The binder covers a mostly helical surface near the C-terminal end of a YlxR domain-containing protein from Campylobacterota, where charged and polar side chains mix with hydrophobic ones.

Target sequence: MKKNEPIRMCISCRTRKPQKSLIRLQHNNSTIVPFKGIGRSFYVCRECSLIEKKLRGLVKRFSLNDEAKEQLIQYLEGVR

Starting antibody Fv: VH: EVQLVQSGAEVKKPGASVKVSCKASGYISQWFFTHWVRQAPGQGLEWMGRIFPFEGQTNYAQKFQGRVTMTRDTSISTAYMELSRLRSDDTAVYYCARANPGYWGQGTLVTVSS VL: QSVLTQPPSVSEAPRQRVTISCSGSSSFTTYWDVHWYQQLPGKAPKLLIYYDDGQRAGVSDRFSGSKSGTSASLAISGLQSEDEADYYCAATRGRPSDIVFGGGTKLTVL

A model of the two together, with the target as the first chain:
Amino acid sequence: MKKNEPIRMCISCRTRKPQKSLIRLQHNNSTIVPFKGIGRSFYVCRECSLIEKKLRGLVKRFSLNDEAKEQLIQYLEGVR
Amino acid sequence: EVQLVQSGAEVKKPGASVKVSCKASGYISQWFFTHWVRQAPGQGLEWMGRIFPFEGQTNYAQKFQGRVTMTRDTSISTAYMELSRLRSDDTAVYYCARANPGYWGQGTLVTVSS
Amino acid sequence: QSVLTQPPSVSEAPRQRVTISCSGSSSFTTYWDVHWYQQLPGKAPKLLIYYDDGQRAGVSDRFSGSKSGTSASLAISGLQSEDEADYYCAATRGRPSDIVFGGGTKLTVL
Repeated sequence: MKKNEPIRMCISCRTRKPQKSLIRLQHNNSTIVPFKGIGRSFYVCRECSLIEKKLRGLVKRFSLNDEAKEQLIQYLEGVR
Repeated sequence: EVQLVQSGAEVKKPGASVKVSCKASGYISQWFFTHWVRQAPGQGLEWMGRIFPFEGQTNYAQKFQGRVTMTRDTSISTAYMELSRLRSDDTAVYYCARANPGYWGQGTLVTVSS
Repeated sequence: QSVLTQPPSVSEAPRQRVTISCSGSSSFTTYWDVHWYQQLPGKAPKLLIYYDDGQRAGVSDRFSGSKSGTSASLAISGLQSEDEADYYCAATRGRPSDIVFGGGTKLTVL
């Protein structure tokens, strides 16, 4: 953990973890997509990605429409 | 507008294999699953499985486990479903579908007969 | 056999309202999302309703969905002859990776 590995915070539970242990995402034009290497990113821990209440919280926080919600849910399901 | 275009109808003998393609035209996110659903003549819809195009991960219905293989080629926005050891009760229209699924291909008739 | 039960057929007069039910076991329906499809003869299924009651853009507001307990319903008001089709419920268990289809319901407009 202290060996120059970046520590980042899960946006859902606010727990701090090594960056590599988190799912890295980007909010882009009213959608949430995987981080593309440019711009501001945020992180969700794998535990929170499994919790329906936390997923609904992300949908509300980013004001996702139904298509963007579906895309996020399928991405998180697929990468587990 | 998104369209899913499937390969043409096939006639196969029992014991053969068939591979159906499904090409997306227009934008569709690689983060949506591609599902395969079949419908025997006069019967209902039967889910066969899905593939996650981004990573290629698959999940198959238990009934088809061991006989179905789903693949994709993201460079040409195309998914594939291959069904092996065909038998007459595999005669059906095979659909690909994406998103909810809200985008459906036109269907591919596969006829298995002696 | 289907995990989701739909009546095999329903019928109703033009301009009336019909409902089509979709039910499952208490264990299956503990945490489920329901979608509804219309299939015209010889055509691919068309998504009408998603996530229980969400109406897809371009679908008439004559179609509506609801869900309560172990059962979900598709309602069609102002019935028209072009509504004659097969209707399928589909469910996911809170996750979209697997889909379960009901057996389908043939709607006849008399």

All structures and binding effects described here come from computed models of the complex, with nothing measured. Residues are numbered sequentially along each chain, not by an antibody scheme. Each round alters the parent, meaning the best design so far.

## Round 1

What follows from heavy-chain Y27L in CDR-H1 and light-chain P96T in CDR-L3? The starting design has no reliable placement on the target, so neither old residue has known contacts.

The pair is computed to be unfavorable and is dropped. It removes an aromatic ring and a backbone-restraining proline, but the variant cannot be placed reliably either, so contacts offer no explanation.

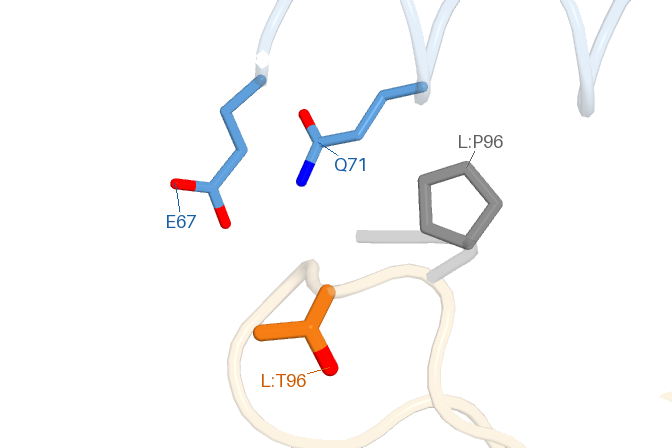
Light-chain P96T is shown with the old side chain gray, the new one orange and target E67 and Q71 blue. Each close-up shows one of several predicted models, with close polar atoms joined by dashes; the text counts only contacts that most of the models share.

## Round 2

How does the same parent, its contacts unknown, respond to heavy-chain Y103E in CDR-H3 and light-chain S97N in CDR-L3?

These swaps are computed to be unfavorable, and the parent stays. An aromatic becomes an acid and a hydroxyl becomes an amide, but the binding mode remains too uncertain to say which matters.

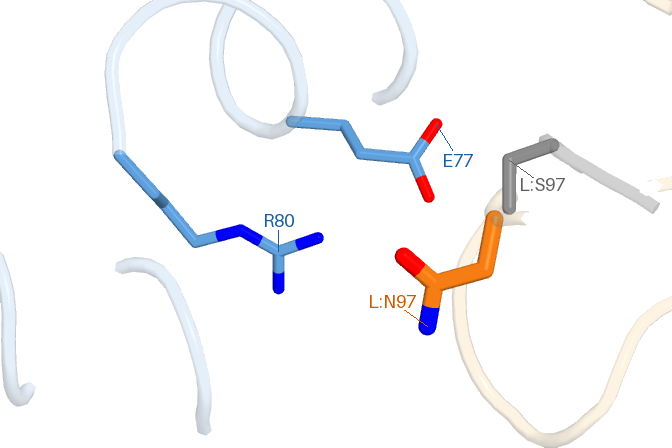
Light-chain S97N is shown with target E77 and R80.

## Round 3

What about heavy-chain N100Y in CDR-H3 with light-chain Y50L/Y51P, where the framework meets CDR-L2? None of the old residues has an assignable partner.

Computed to be unfavorable, the set is discarded. Proline might distort CDR-L2, though without a trustworthy pose this is only a guess.

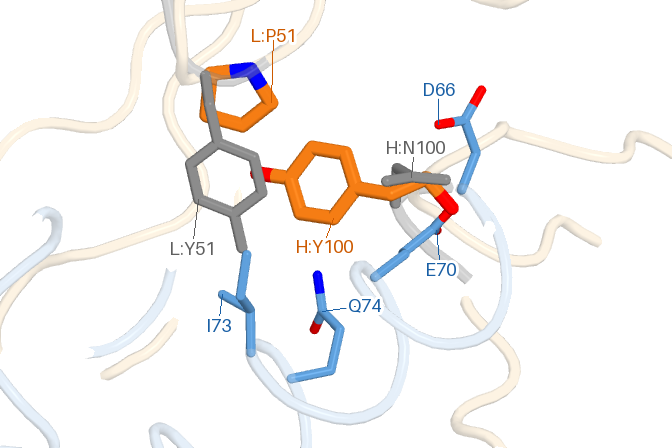
Heavy-chain N100Y and light-chain Y51P are overlaid beside target D66, E70, I73 and Q74.

## Round 4

Heavy-chain E55N removes a charge from CDR-H2, and light-chain T92F adds a ring to CDR-L3. With the old contacts again unknown, which way does the prediction move?

The change is computed to be favorable, and both swaps enter the parent. A definite pose appears, in which heavy-chain N55 hydrogen-bonds to the backbone of target G78, while light-chain F92 has no consistent partner. An amide can donate a hydrogen bond to the exposed carbonyls at a helix end, which glutamate would repel. That is a plausible reason, although the swaps are not tested separately.

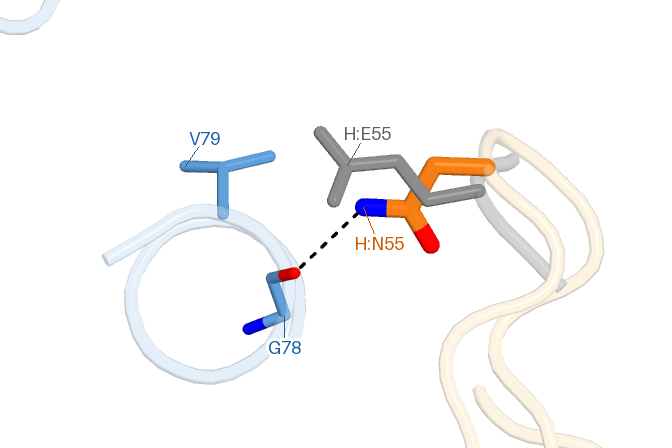
Heavy-chain E55N is shown with target G78 and V79.

## Round 5

What does heavy-chain F33Y/F52D/A99M do? In CDR-H1, F33 lies against target Q74, E77 and G78 and makes a backbone hydrogen bond to Q74. F52 in CDR-H2 covers target Y75 and G78, and A99 in CDR-H3 makes another backbone bond to target Q74.

The trio is computed to be strongly unfavorable and is rejected. The binder no longer settles into a dependable pose. Aspartate probably cannot replace a flat hydrophobic face, and the larger side chains may crowd the helix, but the blame cannot be divided.

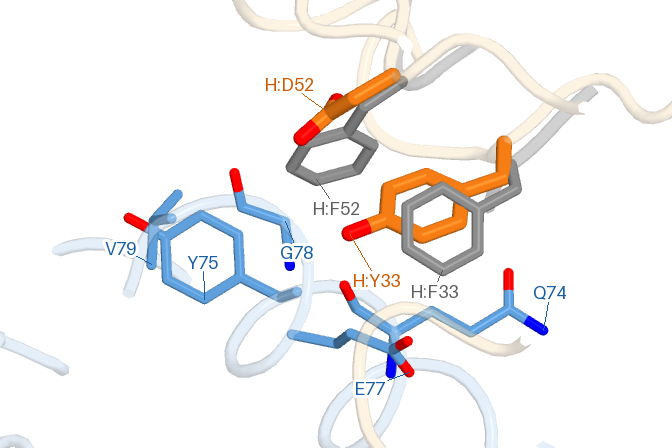
Heavy-chain F33Y/F52D is overlaid beside target Q74, Y75, E77, G78 and V79.

## Round 6

How do heavy-chain W31T and light-chain G94R/S97G fare? Heavy-chain W31, in CDR-H1, rests on target P34, Q71 and Y75. In CDR-L3, light-chain G94 has no steady contact and S97 hydrogen-bonds to target E77.

Together they are computed to be favorable and are carried forward. Heavy-chain T31 still meets target P34 and Y75 and now hydrogen-bonds to Q71. Light-chain R94 reaches target I73, while G97 only grazes target E77. Heavy-chain F52 and F54 gain contact with target Q74 and P34, respectively, suggesting that the combination lets CDR-H2 sit closer.

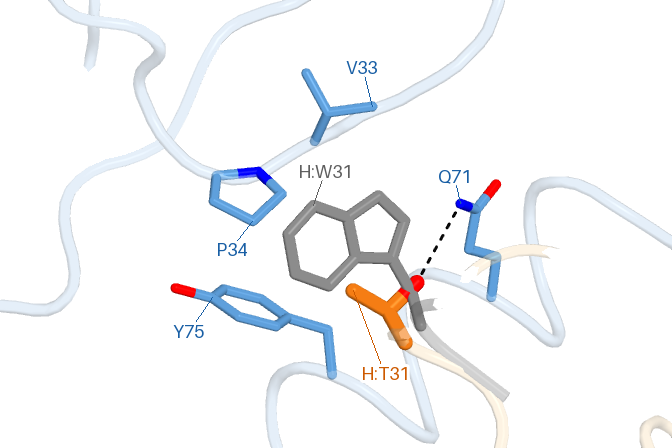
Heavy-chain W31T is shown with target V33, P34, Q71 and Y75.

## Round 7

Heavy-chain F32G/A99F takes a ring from CDR-H1 and adds one to CDR-H3. Given that F32 spans target E70, Q71 and Q74, and A99 has a backbone bond to target Q74, what happens?

The exchange is computed to be highly unfavorable, so the parent stands. Heavy-chain G32 scarcely reaches target Q74, and F99 finds no stable contact. Heavy-chain S29 and T31 lose their hydrogen bonds to target Q71, although heavy-chain N100 now leans on target E70. Glycine likely leaves a gap, while phenylalanine may be too bulky for a close backbone approach.

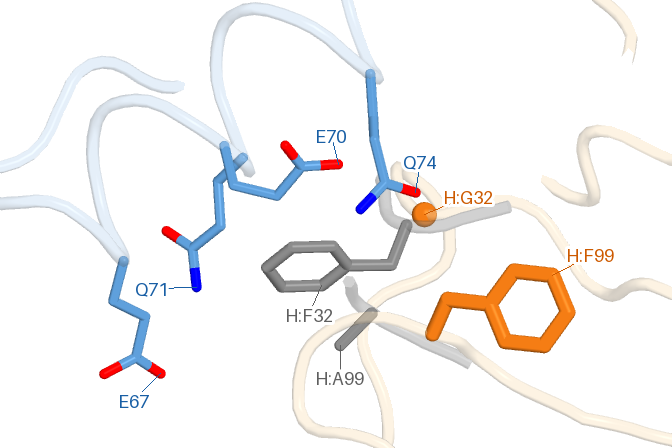
Heavy-chain F32G/A99F is shown with target E67, E70, Q71 and Q74.

## Round 8

What is the effect of heavy-chain F33L/N55L with light-chain R94H? Heavy-chain F33 covers target Q74, E77 and G78, heavy-chain N55 bonds to the target G78 backbone, and light-chain R94 touches target I73.

This variant is computed to be strongly unfavorable and is set aside. No credible pose remains. Leucine offers neither a flat ring nor a hydrogen-bonding side chain, so either heavy-chain swap could be responsible, as could the shorter histidine.

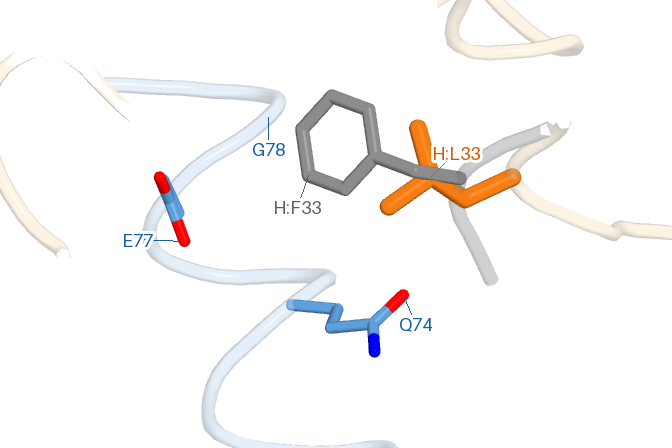
Heavy-chain F33L is overlaid beside target Q74, E77 and G78.

## Round 9

Where does heavy-chain T31G/N55E lead? T31 touches target P34 and Y75 and bonds to Q71, while N55 holds the backbone of target G78.

The result is computed to be very unfavorable, and neither swap is kept. The placement becomes uncertain, as in every earlier design with heavy-chain E55. This supports the idea that an acid suits the helix end poorly, though losing the threonine may contribute.

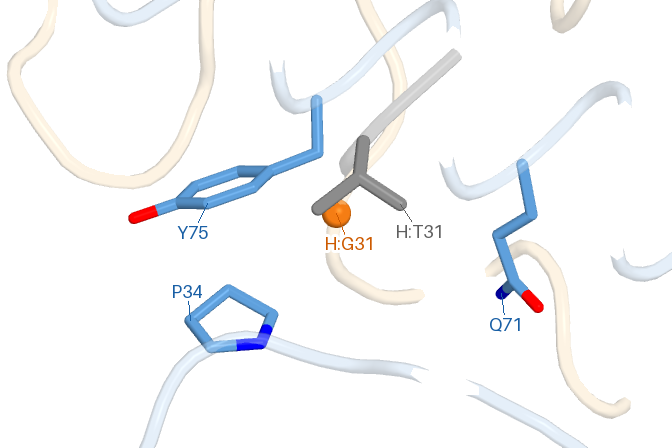
Heavy-chain T31G is shown with target P34, Q71 and Y75.

## Round 10

What comes of heavy-chain F54M with light-chain Y51D? The CDR-H2 phenylalanine sits against target P34, Y75 and V79, and the CDR-L2 tyrosine both touches and hydrogen-bonds to target E70.

The parent is retained, as the pair is computed to be unfavorable. Heavy-chain M54 keeps only target Y75, and light-chain D51 disengages. Elsewhere, heavy-chain S29 and N100 gain packing, while heavy-chain F52 and light-chain R94 lose some. Methionine seems to cover less surface, and aspartate is probably repelled by target E70.

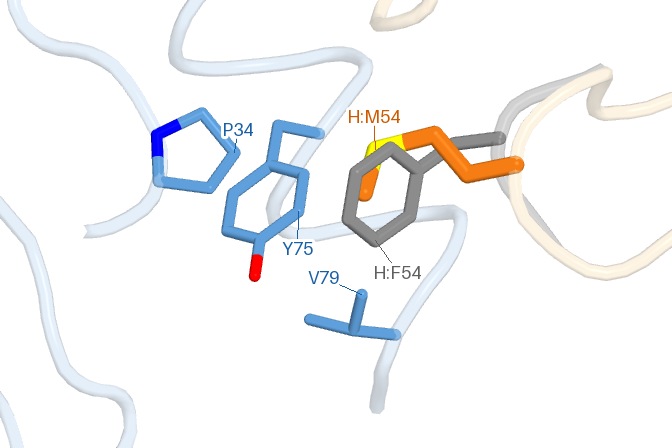
Heavy-chain F54M is shown with target P34, Y75 and V79.

## Round 11

Light-chain G54E/R56P alters CDR-L2 residues that have no lasting contact with the target. How does the design respond?

The swaps are computed to be favorable and join the parent. Light-chain E54 forms a salt bridge with target K69, a likely source of the gain, though P56 could shape the loop without touching the target. Light-chain Y31 now meets target L50, heavy-chain N100 meets target E70, and light-chain D33 comes near the like-charged target E52. The gain comes despite the loss of heavy-chain F33 packing against target Q74 and of the heavy-chain S29 and T31 bonds to target Q71.

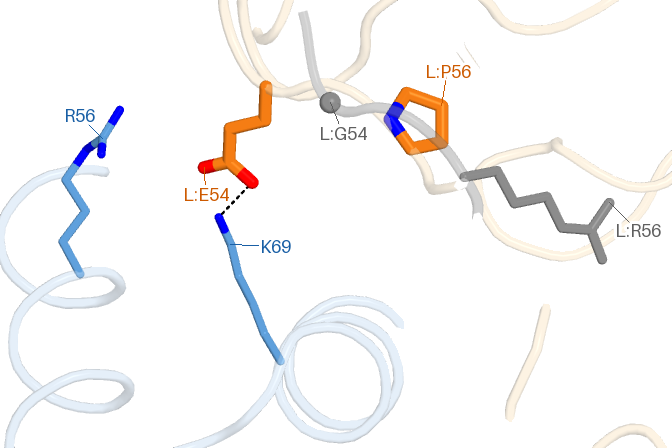
Light-chain G54E/R56P is shown with target R56 and K69.

## Round 12

How does heavy-chain S29K/F33I, within CDR-H1, compare with the parent? S29 merely brushes target Q71, whereas F33 lies over target E77 and G78 and keeps its backbone bond to Q74.

It is computed to be unfavorable by a wide margin and is abandoned. Neither new residue engages steadily, and the binder shifts, pulling heavy-chain F32 off target Q71 and Q74 and costing heavy-chain R50 its packing against target E77. Branched isoleucine probably fits the flat patch at target G78 less well than a ring, although the lysine may share the blame.

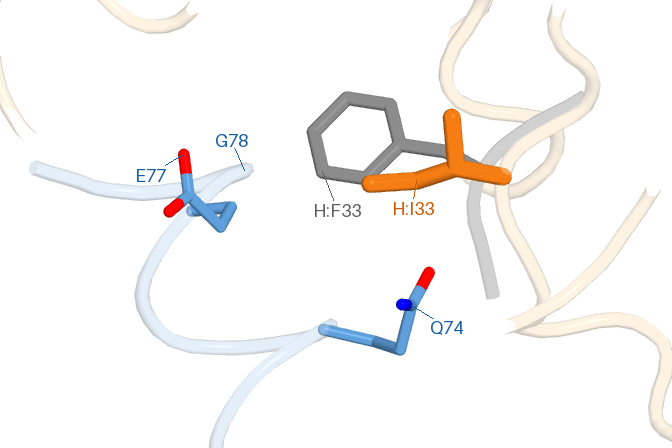
Heavy-chain F33I is shown with target Q74, E77 and G78.

## Round 13

What do heavy-chain F32K/F52H and light-chain R95V bring? Heavy-chain F32 contacts target E70, Q71 and Q74, heavy-chain F52 contacts target Q74, Y75 and G78, and light-chain R95 in CDR-L3 rests on target L50.

Computed to be strongly unfavorable, they leave the parent unchanged. The binder adopts a different pose, with heavy-chain K32 unpartnered, heavy-chain H52 just skimming target E70 and light-chain V95 hardly reaching target L50. The phenylalanines likely help seat the helix in a way these polar replacements cannot.

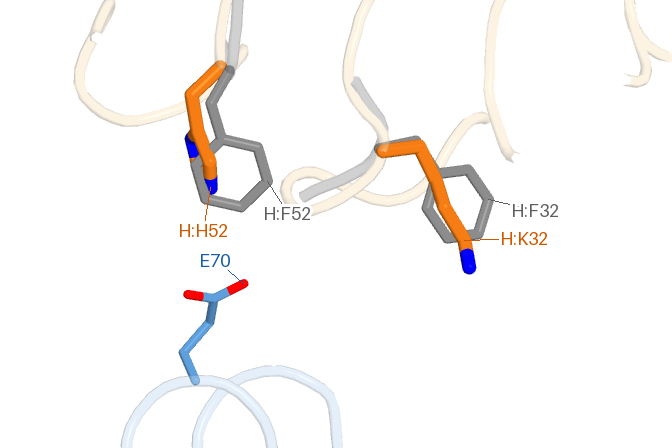
Heavy-chain F32K/F52H is overlaid beside target E70.

## Round 14

What results from heavy-chain Q30T/A99G with light-chain D33V? Heavy-chain Q30 in CDR-H1 has no regular partner, A99 makes its backbone bond to target Q74, and light-chain D33 in CDR-L1 sits near target E52.

This combination is computed to be favorable and becomes the parent. Heavy-chain T30 stays free, and G99 preserves the backbone bond. Light-chain V33 packs against target E52, and light-chain Y51 gains target E52 and K69 plus a backbone hydrogen bond to target R56. Meanwhile, heavy-chain F52 and F54 leave target Y75, and heavy-chain N100 loses its packing against target E70. Relief of acid-to-acid repulsion plausibly draws the light chain in, perhaps helped by the smaller glycine.

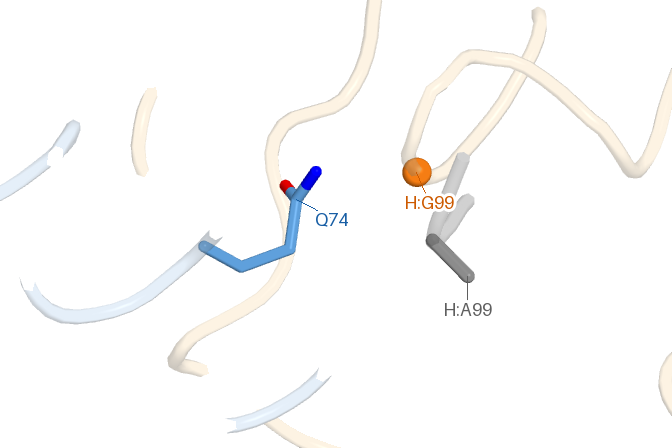
Heavy-chain A99G is shown with target Q74.

## Round 15

How do heavy-chain N100F and light-chain Y31N play out? The CDR-H3 asparagine hydrogen-bonds to target E70, and the CDR-L1 tyrosine covers target L50 and I51.

The trade is computed to be unfavorable and is not adopted. In a shifted pose, heavy-chain F100 lies along target D66, E67 and E70, and heavy-chain S29 and T31 regain their bonds to target Q71. However, light-chain N31 holds nothing, light-chain V33 and Y51 leave target E52, and heavy-chain R50 loses packing against target E77. The new contacts apparently fail to repay those losses.

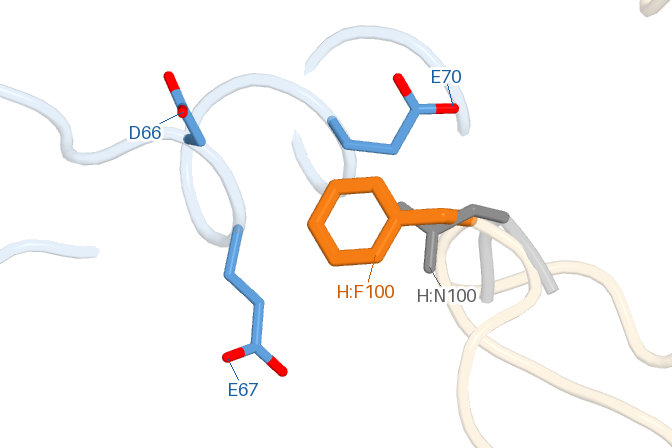
Heavy-chain N100F is overlaid beside target D66, E67 and E70.

## Round 16

What happens with heavy-chain F33K and light-chain R94Y? The phenylalanine covers target E77 and G78 and has a backbone bond to Q74. The arginine lies along target L50 and L55 and forms a salt bridge with E52.

The pair is computed to be strongly unfavorable and is rejected. The model can no longer place the binder with confidence. Lysine lacks a flat face and tyrosine lacks a positive charge, so both swaps may remove an anchor.

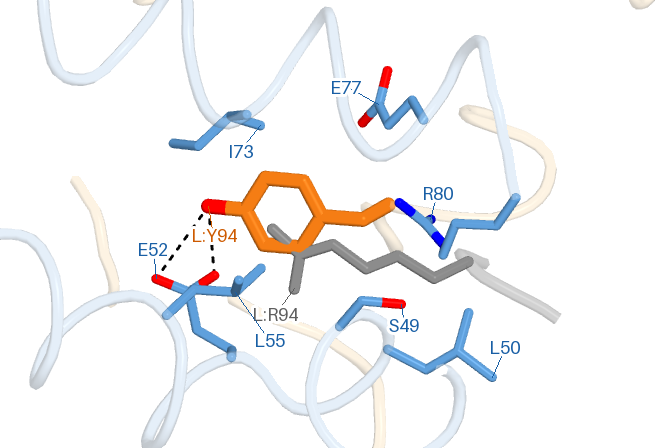
Light-chain R94Y is shown with target residues including L50, E52, L55 and I73.

## The resulting design

The best design overall comes from round 14. It carries heavy-chain Q30T/W31T/E55N/A99G and light-chain D33V/G54E/R56P/T92F/G94R/S97G, has a confidently modelled interface, and is computed to be far more favorable than the start.

Its sequence: VH: EVQLVQSGAEVKKPGASVKVSCKASGYISTTFFTHWVRQAPGQGLEWMGRIFPFNGQTNYAQKFQGRVTMTRDTSISTAYMELSRLRSDDTAVYYCARGNPGYWGQGTLVTVSS VL: QSVLTQPPSVSEAPRQRVTISCSGSSSFTTYWVVHWYQQLPGKAPKLLIYYDDEQPAGVSDRFSGSKSGTSASLAISGLQSEDEADYYCAAFRRRPGDIVFGGGTKLTVL

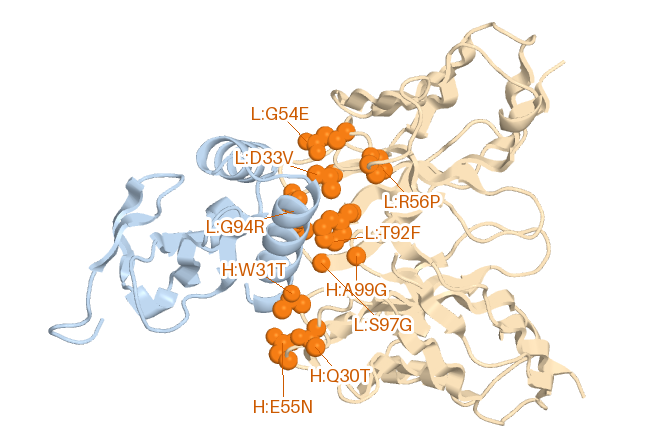
The whole complex is shown with the target pale blue, the binder pale orange and side chains that differ from the start as orange spheres.

## What this target wants

The predictions favor aromatic rings at heavy-chain 32, 33 and 52, spread along the target helix from E70 to G78. Polar heavy-chain partners surround them: N55 for the target G78 backbone, R50 for target E77 and N100 for target E70. A small residue at heavy-chain 99 preserves the backbone bond to target Q74.

On the light chain, the models favor tyrosine at 31 against target L50 and I51, and at 51 against target E52, K69, E70 and I73. Charges pair up nearby: light-chain D53 with target R56, light-chain E54 with target R56 and K69, and light-chain R94 with target E52, which also meets the neutral light-chain V33.

Because the swaps come in groups, each single preference remains an inference. Taken together, the predictions argue against replacing the central phenylalanines, adding bulk at heavy-chain 99, or placing acids at heavy-chain 55 and light-chain 33 or 51.